Target, a four helix bundle protein from Sphingobacteriales: MERKMRDYEKLPVYQKAQELFDLVEVIAEALKEDDMKESLAAQMISNAALIQAKIAGAEGGGLYSLRMQNAVLIKLAAQDMFNAVSFASMVNINEEDYVQLMREKVDEFRLEFIDWIRGFDKSYDIPDNWAIRFDTSTPEQEKLEELMFDEERFFEDFEDEEEGFNEDGFEGDDDEEDDDEDKLK

Starting design, a 68-residue minibinder: MNEFAILFLSIFDFDSDDEKEALAEIAEEKVTDEEEKELVEEYKELLEDPDATDDDFVEFAEKIEEYE

Predicted structure:
């Protein structure tokens, strides 16, 4: 290794954020020529970069409220990123298949994002001087949330044997977009 | 058009050195044009300069936007 990896670069959520960026680069390059191509590509790429940057920012300090502030910004950036991909398809300069692929990658990112937030230490915090509070959930709400998202994660990772040992038919669709990295060298 | 490869350096929400360092790393890995590489190195020099101000980063962002 020529460069030592930072601790946040080892996180699954960061690795999924890198996959989002790689996919966005492919989509941005594939946009048809149009007056809006540059602005939509910039919206896609910049939001994907901000997701990675905000993960790094959230990992730079341990204060719960600041980490959650970055987490909220990451969610909004992912929404803006997806909105640009979807809008490009709506105006016929992007393929509908890219919208579906991006949705799948955002869902993969979202599951790792949920696991990442669950690791935040709520007790290491300071009062917010704008009176914003994070995590006002009751224990019962937290338990319901865990059951919902752990089932999603389990179903995604589970290869269902009753459908013929080839799992729930999920070969290949979540395979890496390896062409993205080769096209960017 | 290679112009969007580093444009995000001009659109930064820039309160954290960790965030700026992550952006610089992303840009460094993606640029292939020598002029863009020089711009990325300039950004990294600003990050390492203890005297750099927010105005210096604004001036850099304007330079990136004019490059394209």
């Amino acid at each position: 290794m020529e460069r030592k990896m930072r601790d946040y670069e080892k996180l699954p959520v960061y690795q999924k954020a890198q996959e989002l960026f790689d996919l966005v680069e492919v989509i941005a390059e594939a946009l048809k020529e149009d007056d809006m191509k540059e602005s939509l590509a910039a919206q896609m790429i910049s939001n994907a970069a901000l997701i990675q940057a905000k993960i790094a920012g959230a990992e730079g300090g341990g204060l719960y409220s600041l980490r959650m502030q970055n987490a909220v910004l990451i969610k909004l950036a992912a929404q803006d990123m997806f909105n640009a991909v979807s809008f490009a398809s709506m105006v016929n300069i992007n393929e509908e298949d890219y919208v579906q692929l991006m949705r799948e990658k955002v869902d993969e990112f979202r599951l790792e994002f949920i696991d990442w937030i669950r690791g935040f230490d709520k007790s290491y915090d300071i009062p917010d001087n704008w009176a914003i509070r994070f995590d006002t959930s009751t224990p019962e709400q937290e338990k319901l949330e865990e059951l919902m998202f752990d089932e999603e994660r389990f179903f995604e990772d589970f290869e269902d044997e009753e459908e013929g040992f080839n799992e729930d038919g999920f070969e290949g669709d979540d395979d890496e977009e390896d062409d993205d990295e080769d096209k960017l060298k | 058009m290679n112009e969007f490869a580093i444009l995000f350096l001009s659109i930064f929400d820039f309160d954290s050195d960790d965030e700026k360092e992550a952006l610089a790393e992303i840009a460094e890995e993606k640029v292939t044009d020598e002029e863009e590489k020089e711009l990325v190195e300039e950004y990294k020099e600003l990050l390492e300069d203890p005297d750099a101000t927010d105005d210096d980063f604004v001036e850099f962002a304007e330079k990136i936007e004019e490059y394209e």

The site was a mostly helical face of the target, with F21, I45, A49 and A53 bordered by charged residues such as R6, E25 and K54. The binder faced it mainly with its first two helices. All structures and outcomes below were predicted by a model, and none was checked by experiment.

## Mutant 1: I6T

Binder I6, in helix 1, had no steady target contact. With I6T, computed binding went down, and the model could not place the binder reliably. Threonine is more polar and favors helices less than isoleucine, which may have unsettled helix 1.

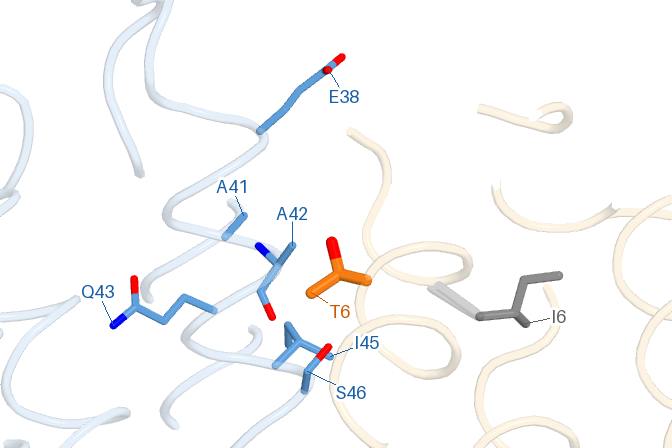
I6T laid onto the earlier pose near target A42, I45 and S46, with the old side chain gray, the new one orange and target residues blue. Each close-up shows one of several predicted models, with close polar atoms joined by dashes; the text goes by what most predictions agree on, which may be fewer bonds.

## Mutant 2: I6T + A22V

This mutant paired I6T with a substitution at binder A22, in helix 2, which only grazed target Y8, A53 and A56. The pair was computed to be unfavorable and gave no dependable pose. Since I6T alone did likewise, this said little about valine.

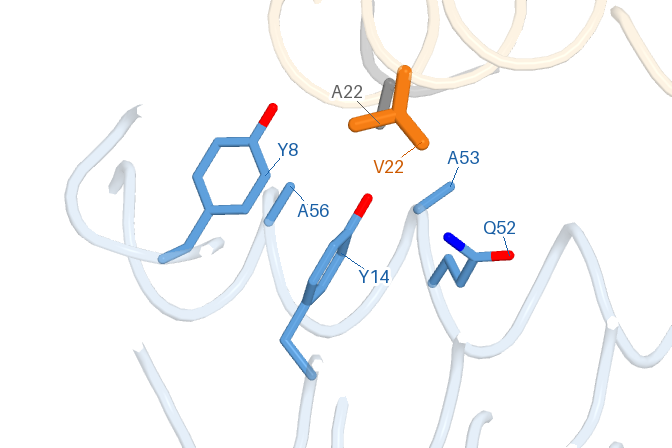
A22V with target Y8, Y14, Q52, A53 and A56.

## Mutant 3: I26N

Binder I26, in helix 2, lay against target F21, A49 and Q52. By the model, I26N was far less likely to bind, and its placement became uncertain. A polar amide probably made a poor cover for this largely nonpolar patch.

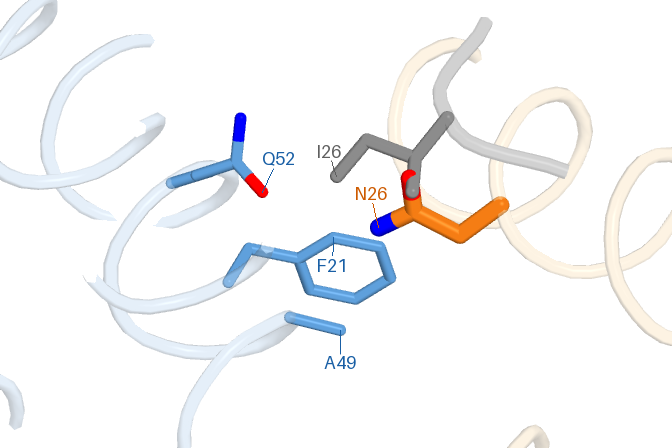
I26N with target F21, A49 and Q52.

## Mutant 4: S10L + A22V + F60L

Binder S10 (helix 1) and F60 (helix 4) had no steady target contacts, while A22 made only its glancing ones. Computed binding went up, and this became the best design so far.

L10 rested on target S46, V22 met Y8, Q52 and A53, and L60 stayed off the interface. Binder L7 also reached target I45, although binder K30 lost its salt bridge to target D22. Added nonpolar bulk at 10 and 22 plausibly filled gaps, but no substitution could be credited alone.

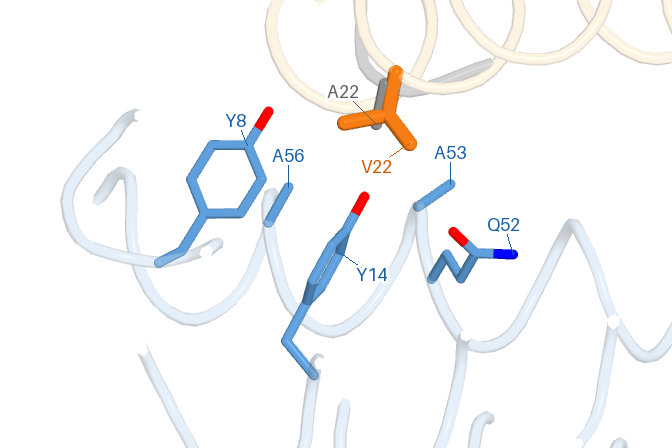
A22V beside target Y8, Y14, Q52, A53 and A56.

## Mutant 5: Y43L

Binder Y43, in helix 3, made no lasting contact with the target. Y43L was computed to be strongly unfavorable, leaving no reliable pose. Interface contacts did not explain this; the tyrosine may have supported the binder's own fold.

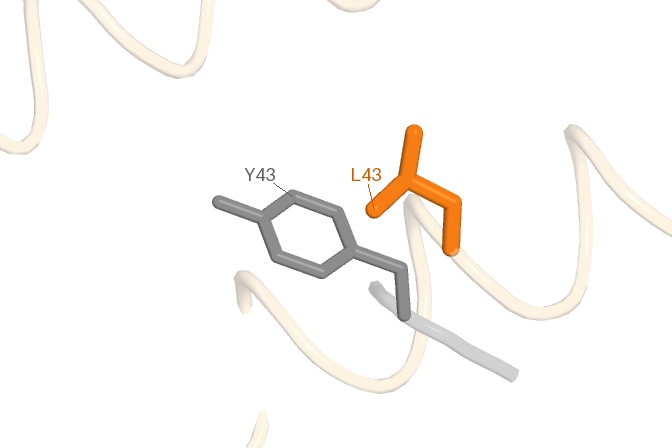
Y43L, with no target residue close enough to be drawn.

## Mutant 6: L10E + L23H + I26F

Binder L10 touched target S46. In helix 2, L23 covered target A49 and A53, and I26 sat by F21. Computed binding fell sharply, and the model found no convincing arrangement. A charge at 10, a polar ring at 23 or extra bulk at 26 could each have disrupted the nonpolar center.

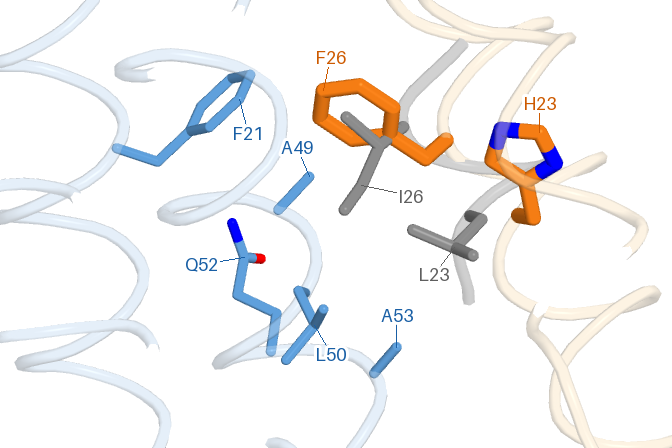
I26F and L23H laid onto the earlier pose, with target F21, A49, L50, Q52 and A53.

## Mutant 7: F14M

Binder F14, in the loop after helix 1, leaned on target L50 and K54. F14M was computed to be favorable and was carried forward.

M14 kept only the K54 contact, but its neighbors gained: binder I6 reached target S46, L10 reached L50, and D15 formed a salt bridge with K54. Binder I26 lost target Q52. A flexible side chain may have let this region settle better than the rigid ring allowed.

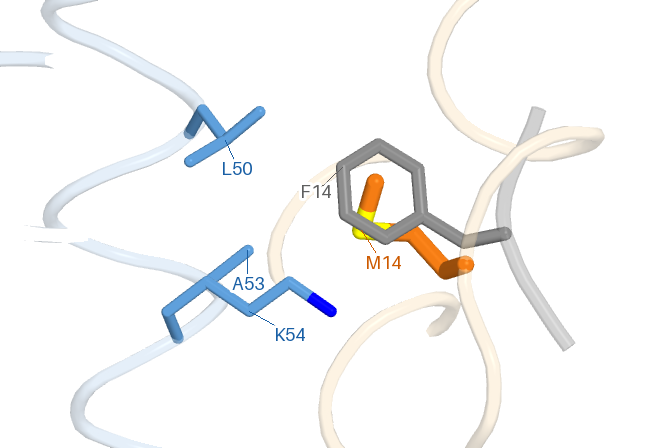
F14M with target L50, A53 and K54.

## Mutant 8: N2Y + L7F

Binder N2, in the opening loop, had no steady partner, while L7 in helix 1 nestled against target F21 and I45. The mutant was much less likely to bind, by the model.

Y2 touched target E25 and I45, and F7 touched F21 and A49. Helix 2 gained some contacts, but binder E3 lost target I45 and L10 lost L50. One or both rings may have pushed helix 1 out of position.

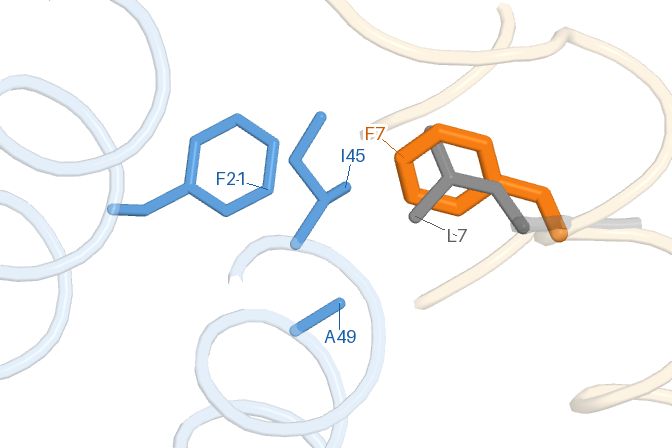
L7F with target F21, I45 and A49.

## Mutant 9: L10F

Binder L10 now spanned target S46 and L50. L10F sent computed binding steeply down, with no trustworthy pose. Both side chains are hydrophobic, so the likely problem was fitting a broad ring against the target helix.

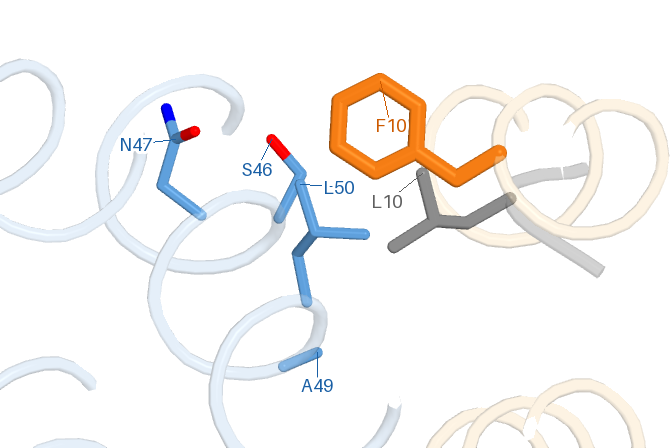
L10F with target S46, N47, A49 and L50.

## Mutant 10: E25A

Binder E25, in helix 2, formed salt bridges with target R3 and R6 but also lay near the like-charged target E9. Computed binding was essentially unchanged, and E25A was not kept.

A25 had no steady contact, while binder D18 picked up target R6. That replacement bridge and the relief of repulsion may have offset the losses.

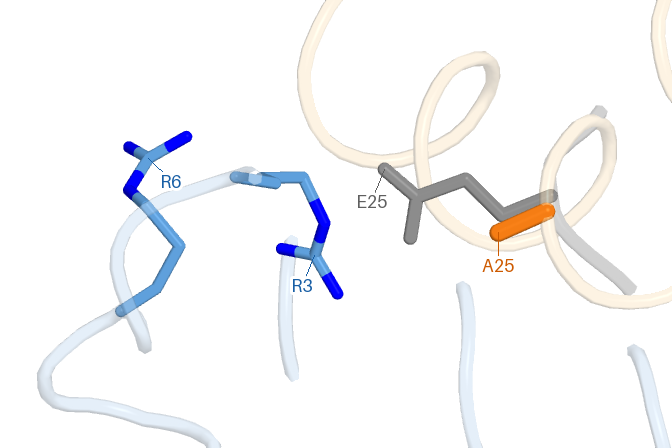
E25A with target R3 and R6.

## Mutant 11: V22L + V58A

Binder V22 touched target Y8, Q52 and A53, whereas V58, in helix 4, had no steady target contact. The model rated the pair more likely to bind, making it the best design so far.

L22 kept target Y8 and Q52 and traded A53 for Y14; A58 remained off the interface. Binder L10 gained target A49, K30 met F21, and binder E25 no longer sat near target E9. Leucine's longer reach toward the tyrosines was a plausible cause, though V58A could have contributed.

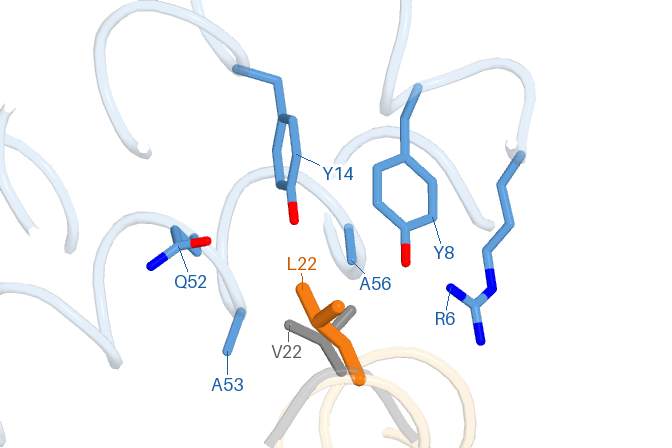
V22L with target R6, Y8, Y14, Q52, A53 and A56.

## Mutant 12: E19R + E21Q

In helix 2, binder E19 lay along target A53, K54 and G57 and formed a salt bridge with K54. Binder E21 paired with target R6. The substitutions were computed to be highly unfavorable, and the pose became uncertain. Reversing one charge and removing the other probably spoiled the match to this basic edge, though their shares were unresolved.

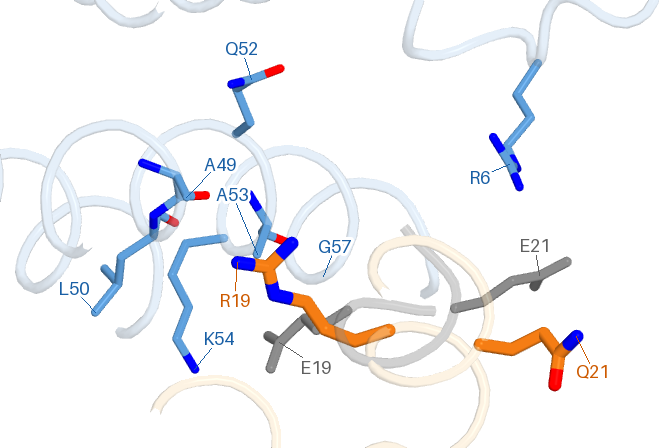
E19R and E21Q laid onto the earlier pose, with target R6, A53, K54 and G57.

## Mutant 13: E3R

Binder E3, in helix 1, touched target I45 and E25, despite sharing the latter's negative charge. With E3R, computed binding dropped.

R3 kept target I45 and formed a salt bridge with target E29, but binder M14 lost K54. A small shift of the binder may have outweighed the better charge pairing, although the contacts gave no clear explanation.

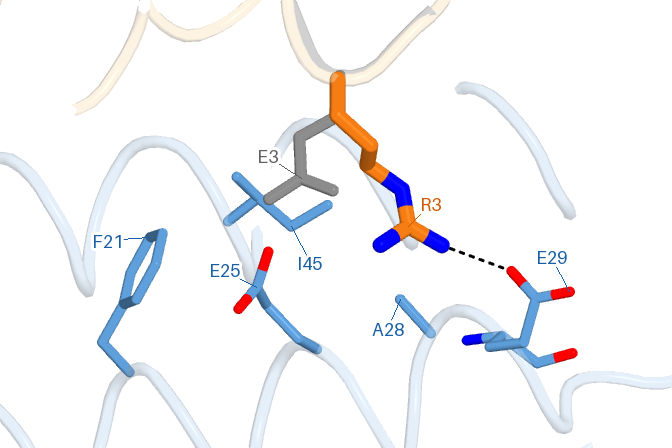
E3R with target F21, E25, E29 and I45.

## Mutant 14: E3A + L10I

Binder E3 lay against target E25 and I45, and L10 covered S46, A49 and L50. This pair was far less likely to bind, by the model, which settled on no clear pose. Alanine may have been too short to reach I45, or isoleucine's branch near the backbone may have fitted poorly. Neither was tried alone.

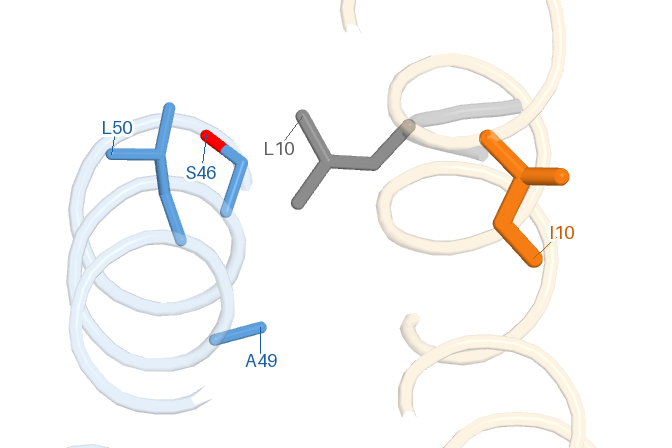
L10I with target S46, A49 and L50.

## Mutant 15: M14F + E19Q

Binder M14 and E19 both touched target K54, with E19 supplying a salt bridge and also meeting A53 and G57. Computed binding went down by a large margin.

F14 contacted target L50, A53 and K54, while Q19 kept only A53 and G57. Binder D15 also lost its bridge to K54, L22 lost Y14, and K30 lost F21. Leaving K54 without acidic partners was a likely cost, but phenylalanine had already fared worse than methionine at 14, so both substitutions may have mattered.

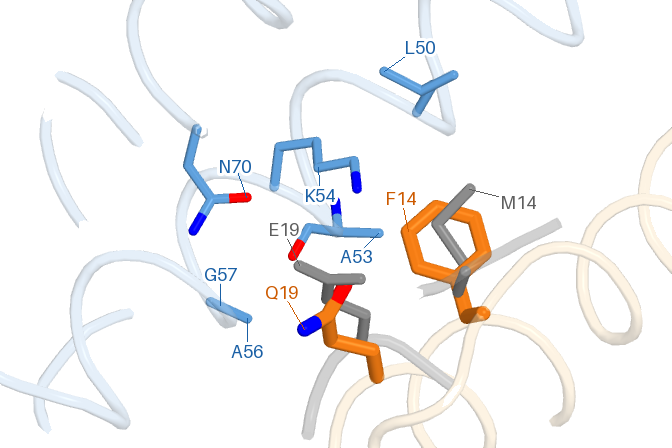
E19Q and M14F with target L50, A53, K54 and G57.

## Mutant 16: E38D

Binder E38, in helix 3, had no steady target contact. E38D was computed to be about neutral and was not adopted. D38 stayed off the interface too, as might be expected when a distant side chain is shortened but keeps its charge.

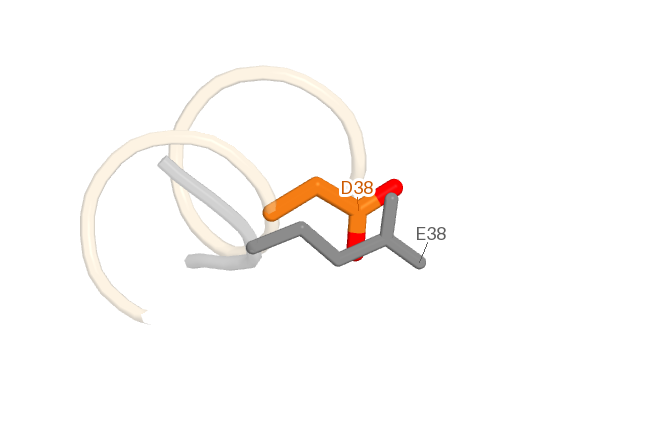
E38D, with no target residue near enough to be drawn.

## What the predictions favored

The best design overall was mutant 11, carrying S10L + F14M + A22L + V58A + F60L. Its predicted binding was far better than the start's, and its interface was modelled with confidence.

Final design: MNEFAILFLLIFDMDSDDEKELLAEIAEEKVTDEEEKELVEEYKELLEDPDATDDDFAELAEKIEEYE

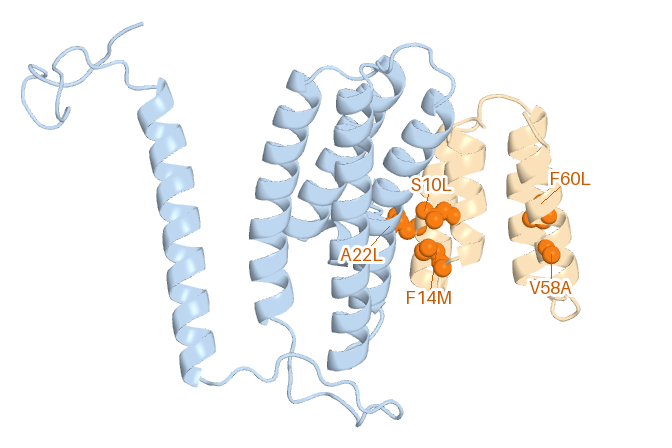
The whole final complex, with the target pale blue, the binder pale orange and side chains that differ from the start as orange spheres.

The predictions favored an aliphatic center. Binder I6, L7, L10, L23 and I26 covered target F21 and the helix face from A42 to A53, while L22 reached toward target Y8 and Y14. Leucine did best among the residues tried at 10, and flexible methionine beat phenylalanine at 14.

Around that center, the model favored acidic partners for the target's basic residues: binder D15 and E19 for K54, and E21 for R6. Binder K30 paired with target E25, whereas the binder's own E25 was dispensable.

The results argued against polar residues at binder 6 and 26, an aromatic ring at 10 and arginine at 3. Less certainly, because they came in combinations, they also argued against rings at 2, 7, 23 and 26 and against removing the negative charges at 19 and 21. Binder Y43 was best kept, even though it had no steady contact with the target.